# Reshaping a nanobody against a Collinsella DUF4176 protein

The starting design is a 118-residue nanobody that lies against a helical patch of a DUF4176 domain-containing protein from Collinsella.

Target sequence, possibly a single domain: MIAKEDWLPVGSVVMVEGALRPLMVAGVMALDGKTNRYWDYVGVPYPEGRAGSDEGYFFDKGMVERLCQLGYLDDRGYAFQVFLEANTPAFERMRGEGRDADEGE

Starting nanobody: EVQLQESGGGLVQAGGSLRLSCAASGSLFSNDLVGWYRQAPGKQREVVAVIVLNGITGYVDSVKGRFTISRDNAKNTVYLQMNSLKPEDTAVYYCNVFNLRSPLRDEWGKGTLVTVSS

Numbering runs sequentially along each chain, not by an antibody scheme. All structures and binding changes here are a computer model's predictions, not experimental observations.

The binder's framework residues Tyr37, Val47 and Trp108 cover the target's Asp75, Arg76, Tyr78 and Ala79, while its Arg45 and Lys64 form salt bridges with target Asp75 and Glu85. Among the binding loops, Leu33 in CDR1 and Val50, Val52 and Ile56 in CDR2 gather around target Phe83, and Phe98 in CDR3 meets target Arg76 and Phe80.

Each variant is built on and compared with the working design, the best so far. Substitutions always refer to the binder.

## 1. G58S

Gly58 in CDR2 only grazes the target's Val82 and Ala86. What does a small polar side chain do here?

Predicted binding is much weaker, and the model cannot place the variant confidently. Glycine may allow a close approach or backbone shape that serine does not.

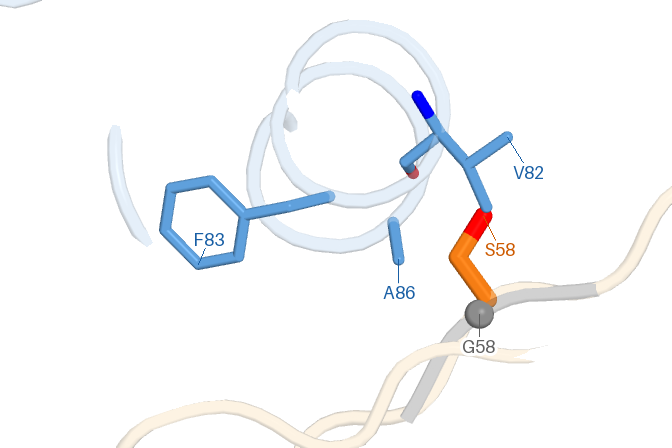
G58S overlaid on the earlier pose near target Val82, Phe83 and Ala86, with the old side chain gray, the new one orange and target residues blue. Only one of the repeated predictions is pictured each time, with dashes for its possible hydrogen bonds; the text goes by what most predictions agree on, which may be fewer bonds.

## 2. Y59W

Tyr59 in CDR2 brushes target Val82. How does a larger ring fare?

Predicted binding is stronger, and this becomes the working design. Trp59 still only brushes Val82, so the benefit is probably indirect. Binder Leu33 gains packing on target Ala79, Leu100 on Phe80 and Asp106 on Arg76, while binder Phe98 loses Phe80.

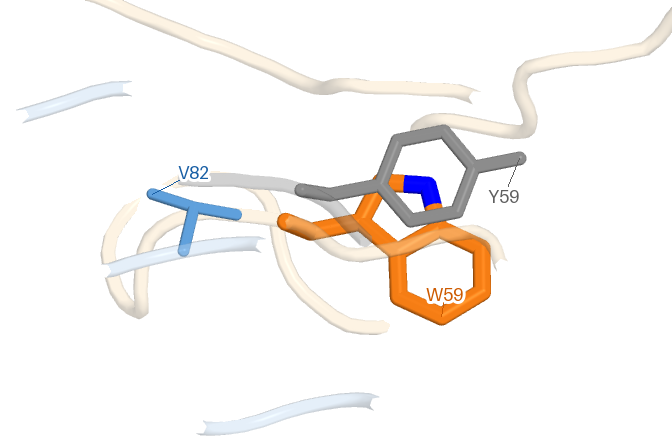
Y59W beside target Val82.

## 3. I56S + F98E + D106E

Ile56 rests on the target's Phe83, Ala86 and Asn87. Phe98 and Asp106 in CDR3 both touch target Arg76, the latter through a salt bridge. What follows from a more polar, more acidic set?

Predicted binding is far weaker, with no reliable pose. Lost hydrophobic packing is plausible, but no single substitution can be blamed.

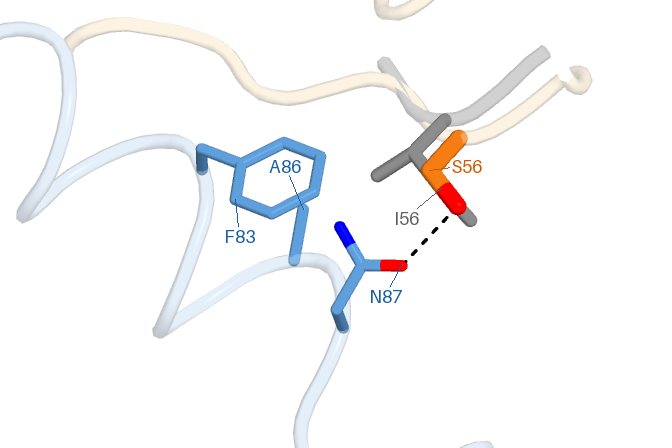
I56S with target Phe83, Ala86 and Asn87.

## 4. V50T + I56F + G58Y

Val50 sits against target Ala79, Val82 and Phe83, while Ile56 and Gly58 lie near target Ala86. How does CDR2 take a hydroxyl and two rings?

The pose becomes uncertain and predicted binding much weaker. Crowding or a buried polar group could be responsible.

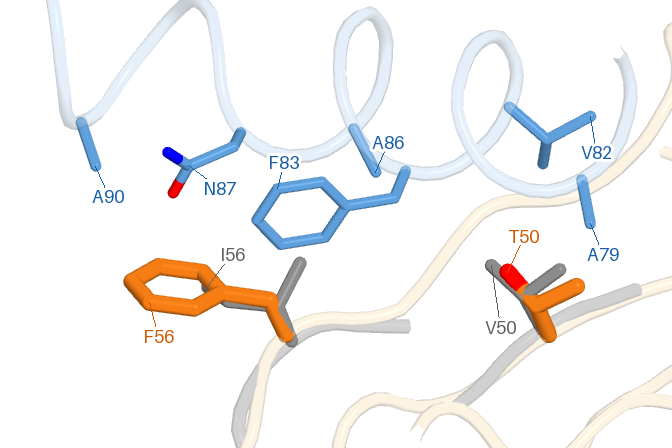
I56F and V50T overlaid on the earlier pose near target Ala79, Val82, Phe83, Ala86 and Asn87.

## 5. L100H

Leu100 in CDR3 leans on target Phe80. What happens with histidine?

Predicted binding is much weaker, and no dependable arrangement emerges. Phe80 may prefer leucine's flexible, nonpolar side chain to a polar ring.

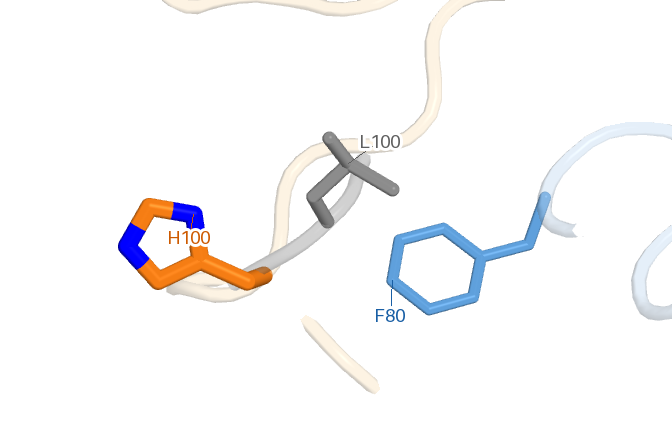
L100H beside target Phe80.

## 6. I56A

Ile56 spans the target's Phe83, Ala86 and Asn87. What if it is trimmed to a methyl group?

The result is far weaker predicted binding, without a trustworthy pose. In this version of the loop, isoleucine probably supplies packing that nothing else replaces.

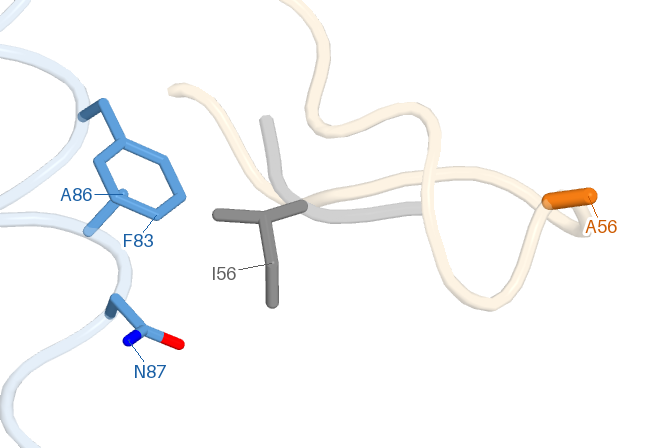
I56A overlaid on the earlier pose near target Phe83, Ala86 and Asn87.

## 7. I56L + L100Y

Ile56 touches target Phe83, Ala86 and Asn87, and Leu100 touches target Phe80. How do an isomer and an aromatic ring compare?

Predicted binding is much weaker, and the placement is doubtful. Both residues remain largely hydrophobic, so shape may matter, though their effects cannot be separated.

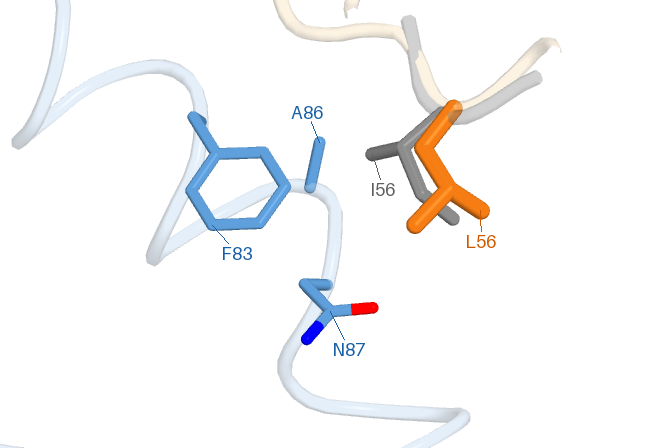
I56L overlaid on the earlier pose near target Phe83, Ala86 and Asn87.

## 8. I56L + D106M

Ile56 still meets target Phe83, Ala86 and Asn87, and Asp106 pairs with target Arg76. What does leucine do alongside a neutral methionine?

The model finds no convincing pose, and predicted binding is far weaker. Methionine cannot form the salt bridge, but the altered branching at 56 could also contribute.

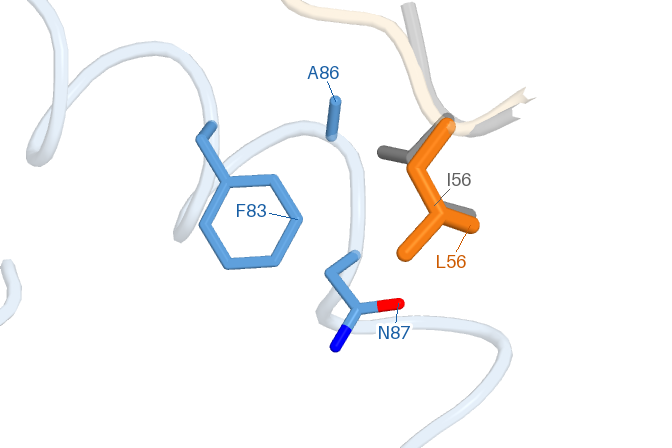
I56L overlaid on the earlier pose beside target Phe83, Ala86 and Asn87.

## 9. L53E + I56P + T57P

In CDR2, Leu53 has no lasting target contact, Ile56 covers target Phe83, Ala86 and Asn87, and Thr57 grazes Ala86. What do an acid and two prolines bring?

Predicted binding is stronger, and all three substitutions enter the working design. Pro56 keeps Ala86 and Asn87 but leaves Phe83, Pro57 grazes Ala86, and Glu53 makes no steady contact. Binder Leu33 loses target Ala79. These contacts do not explain the gain, although the prolines may stiffen the loop in a useful shape.

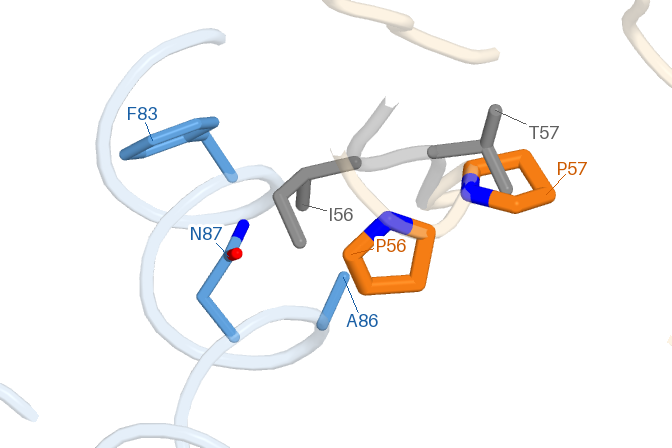
I56P and T57P with target Phe83, Ala86 and Asn87.

## 10. G58F + F98D

Gly58 skims target Val82 and Ala86, and Phe98 lies against target Arg76. What if one gains a ring and the other trades its ring for an acid?

Predicted binding is much weaker, with the pose unresolved. Crowding at 58 and lost packing at 98 are both candidates.

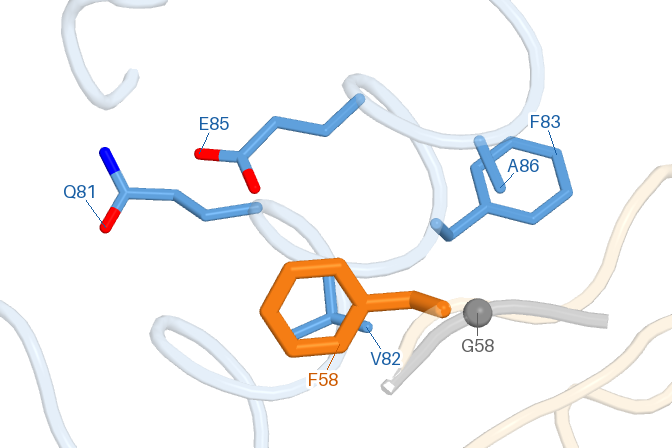
G58F overlaid on the earlier pose near target Val82, Phe83, Glu85 and Ala86.

## 11. G58M

Gly58 faces the target's nonpolar Val82 and Ala86. How does a flexible hydrophobic side chain fare?

It gives far weaker predicted binding and no secure placement. Since serine also fared poorly, the obstacle seems to be space or backbone geometry rather than polarity.

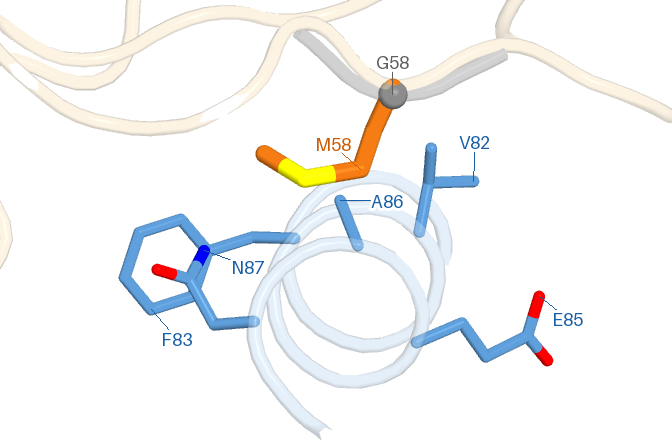
G58M overlaid on the earlier pose near target Val82, Phe83, Glu85 and Ala86.

## 12. P57F + F98L + D106S

Pro57 lightly touches target Ala86, while Phe98 and Asp106 hold target Arg76. What comes of adding a ring in CDR2 and shrinking both CDR3 residues?

Predicted binding is much weaker, and the pose is unreliable. The grip on Arg76 may suffer, or CDR2 may lose its shape.

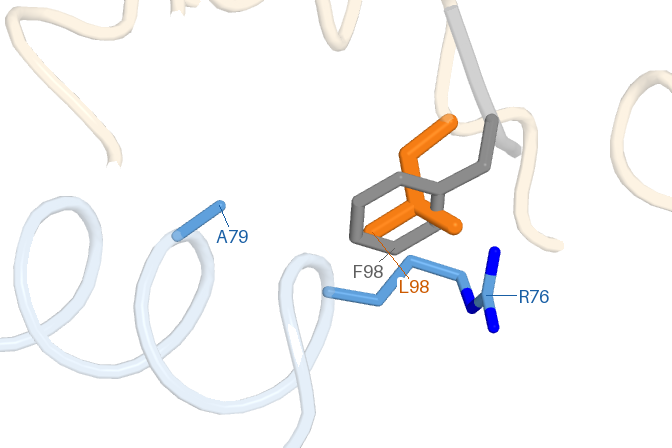
F98L overlaid on the earlier pose near target Arg76 and Ala79.

## 13. L33F + D106Y

Leu33 contacts target Phe83, and Asp106 bridges to target Arg76. What do aromatics do at both sites?

No credible pose appears, and predicted binding is far weaker. Phe33 may be too bulky, and Tyr106 lacks the charge for a salt bridge. Either could matter.

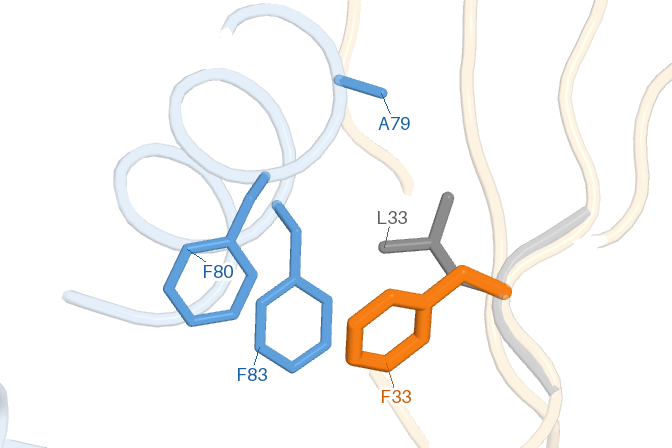
L33F overlaid on the earlier pose near target Ala79, Phe80 and Phe83.

## 14. G58R

Gly58 borders target Val82 and Ala86, with the target's acidic Glu85 nearby. What does a positive charge do?

Predicted binding is much weaker, and the model cannot settle on a pose. Any attraction to Glu85 is probably outweighed by the cost of replacing glycine.

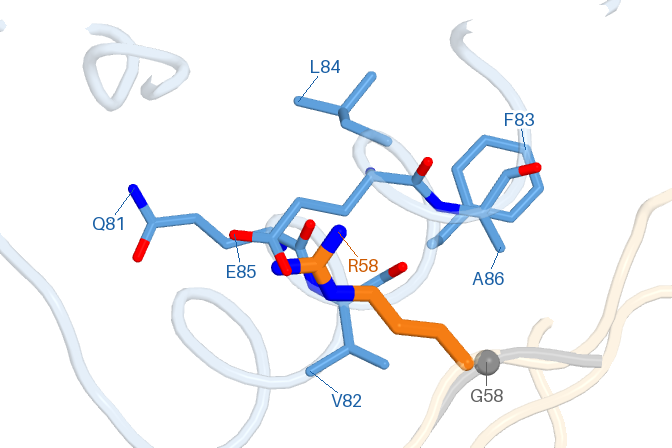
G58R overlaid on the earlier pose near target Val82, Phe83, Glu85 and Ala86.

## 15. F98E

Phe98 presses against the positively charged target Arg76. How does glutamate alone compare?

Predicted binding is far weaker. Glu98 does form a salt bridge with Arg76, but the ring's packing is gone and binder Trp108 loses its contact with target Asp75. With binder Asp106 already pairing with Arg76, a second acid seems to offer less than the ring did.

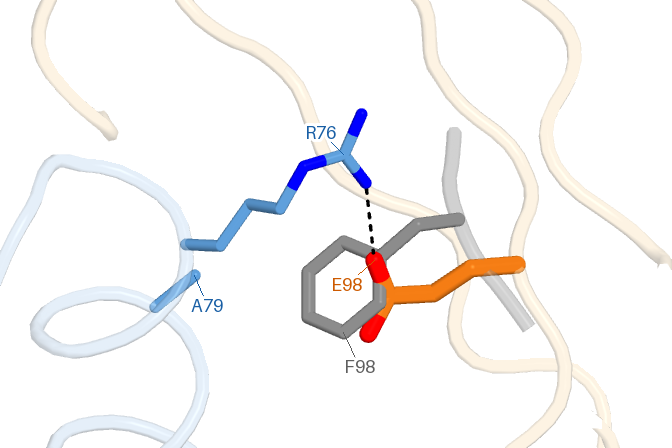
F98E with target Arg76 and Ala79.

## 16. L33V + P57W

Leu33 rests on target Phe83, and Pro57 grazes target Ala86. What if the first shrinks and the second grows?

Predicted binding is much weaker. Trp57 reaches the target's Phe80 and Phe83, and binder Val47 gains target Val82. However, Val33 has no steady contact, and binder Val50 and Leu100 both lose Phe83. The new ring appears to displace existing packing rather than add to it.

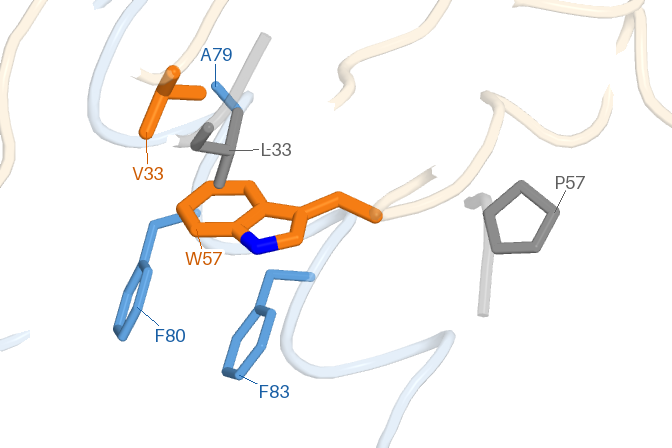
P57W and L33V with target Ala79, Phe80 and Phe83.

## 17. G55N + D106R

Gly55 in CDR2 makes no steady target contact, while Asp106 pairs with target Arg76. What follows from an amide and a reversed charge?

Predicted binding is far weaker, with an uncertain pose. Repulsion between the arginines is a likely cause, though Asn55 is not tested alone.

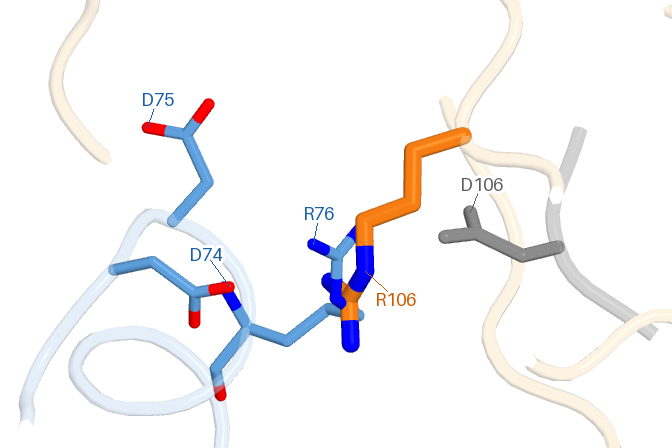
D106R overlaid on the earlier pose near target Asp74, Asp75 and Arg76.

## 18. G55F + P56A

Gly55 has no lasting hold on the target, and Pro56 lies on target Ala86 and Asn87. What happens when bulk moves from 56 to 55?

Predicted binding is stronger, and the pair joins the working design. Phe55 packs against Phe83 and Asn87 of the target, and Ala56 makes a backbone hydrogen bond to Asn87. Binder Leu33 gains target Ala79 and Phe80, while Leu100 loses Phe83.

Alanine at 56 fared poorly in variant 6, so context seems decisive. Here Phe55 may supply the packing that Ile56 once did, although neither substitution is isolated in this loop.

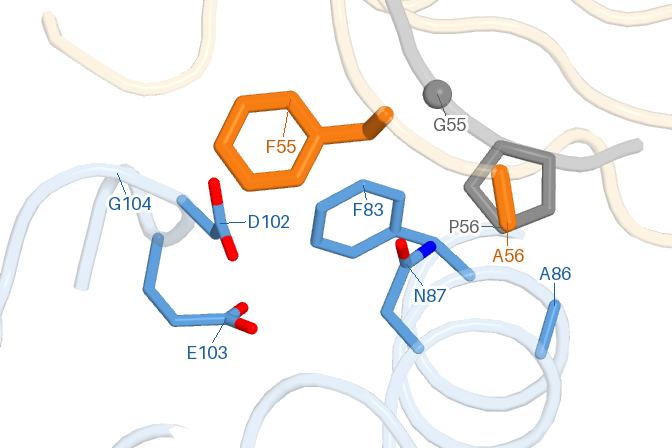
P56A and G55F with target Phe83, Ala86 and Asn87.

## 19. V52Y + F98W

Val52 touches target Phe83, and Phe98 touches target Arg76. How does enlarging both play out?

Predicted binding is weaker, so the working design stands. Tyr52 keeps Phe83, and Trp98 adds target Phe80 to its contact with Arg76, but binder Leu33 loses target Ala79 and Phe80. The larger rings may crowd Leu33 away.

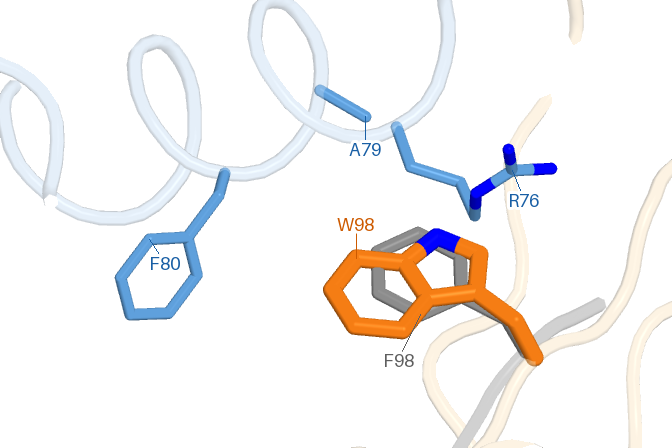
F98W with target Arg76, Ala79 and Phe80.

## What this target wants

The best design comes from variant 18 and carries L53E + G55F + I56A + T57P + Y59W. Its predicted binding is much stronger than the starting design's, and its modelled interface is confident.

Final nanobody: EVQLQESGGGLVQAGGSLRLSCAASGSLFSNDLVGWYRQAPGKQREVVAVIVENFAPGWVDSVKGRFTISRDNAKNTVYLQMNSLKPEDTAVYYCNVFNLRSPLRDEWGKGTLVTVSS

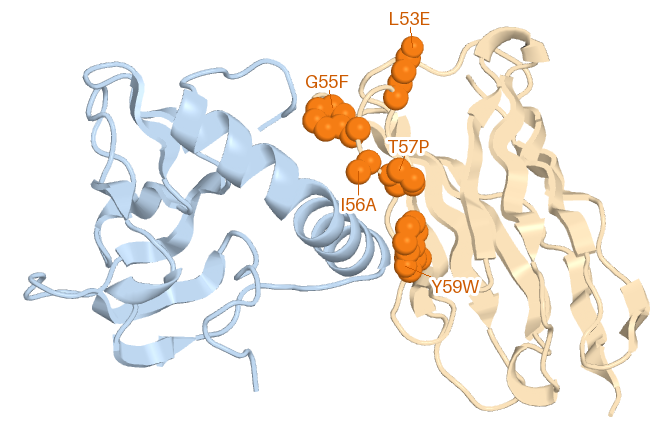
The final complex, with the target pale blue, the binder pale orange and side chains that differ from the start as orange spheres.

The predictions favor a fitted hydrophobic surface over the target's Ala79, Phe80, Val82 and Phe83. The binder supplies it with medium-sized aliphatic residues at 33, 50, 52 and 100, plus Phe55, supported by framework Tyr37 and Val47. Beside Phe55, a small Ala56 hydrogen-bonds through the backbone to target Asn87. Pro57 and Trp59 may help indirectly.

At the charged end, the predictions favor binder Arg45 and Trp108 against target Asp75, and both a phenyl ring at 98 and an aspartate at 106 against target Arg76.

They disfavor replacing Gly58, swapping Phe98 for an acid, putting histidine at 100, and trimming Ile56 in an otherwise unchanged loop. Changing Asp106 or adding bulk around Leu33 also looks risky, though both were tried only in combinations.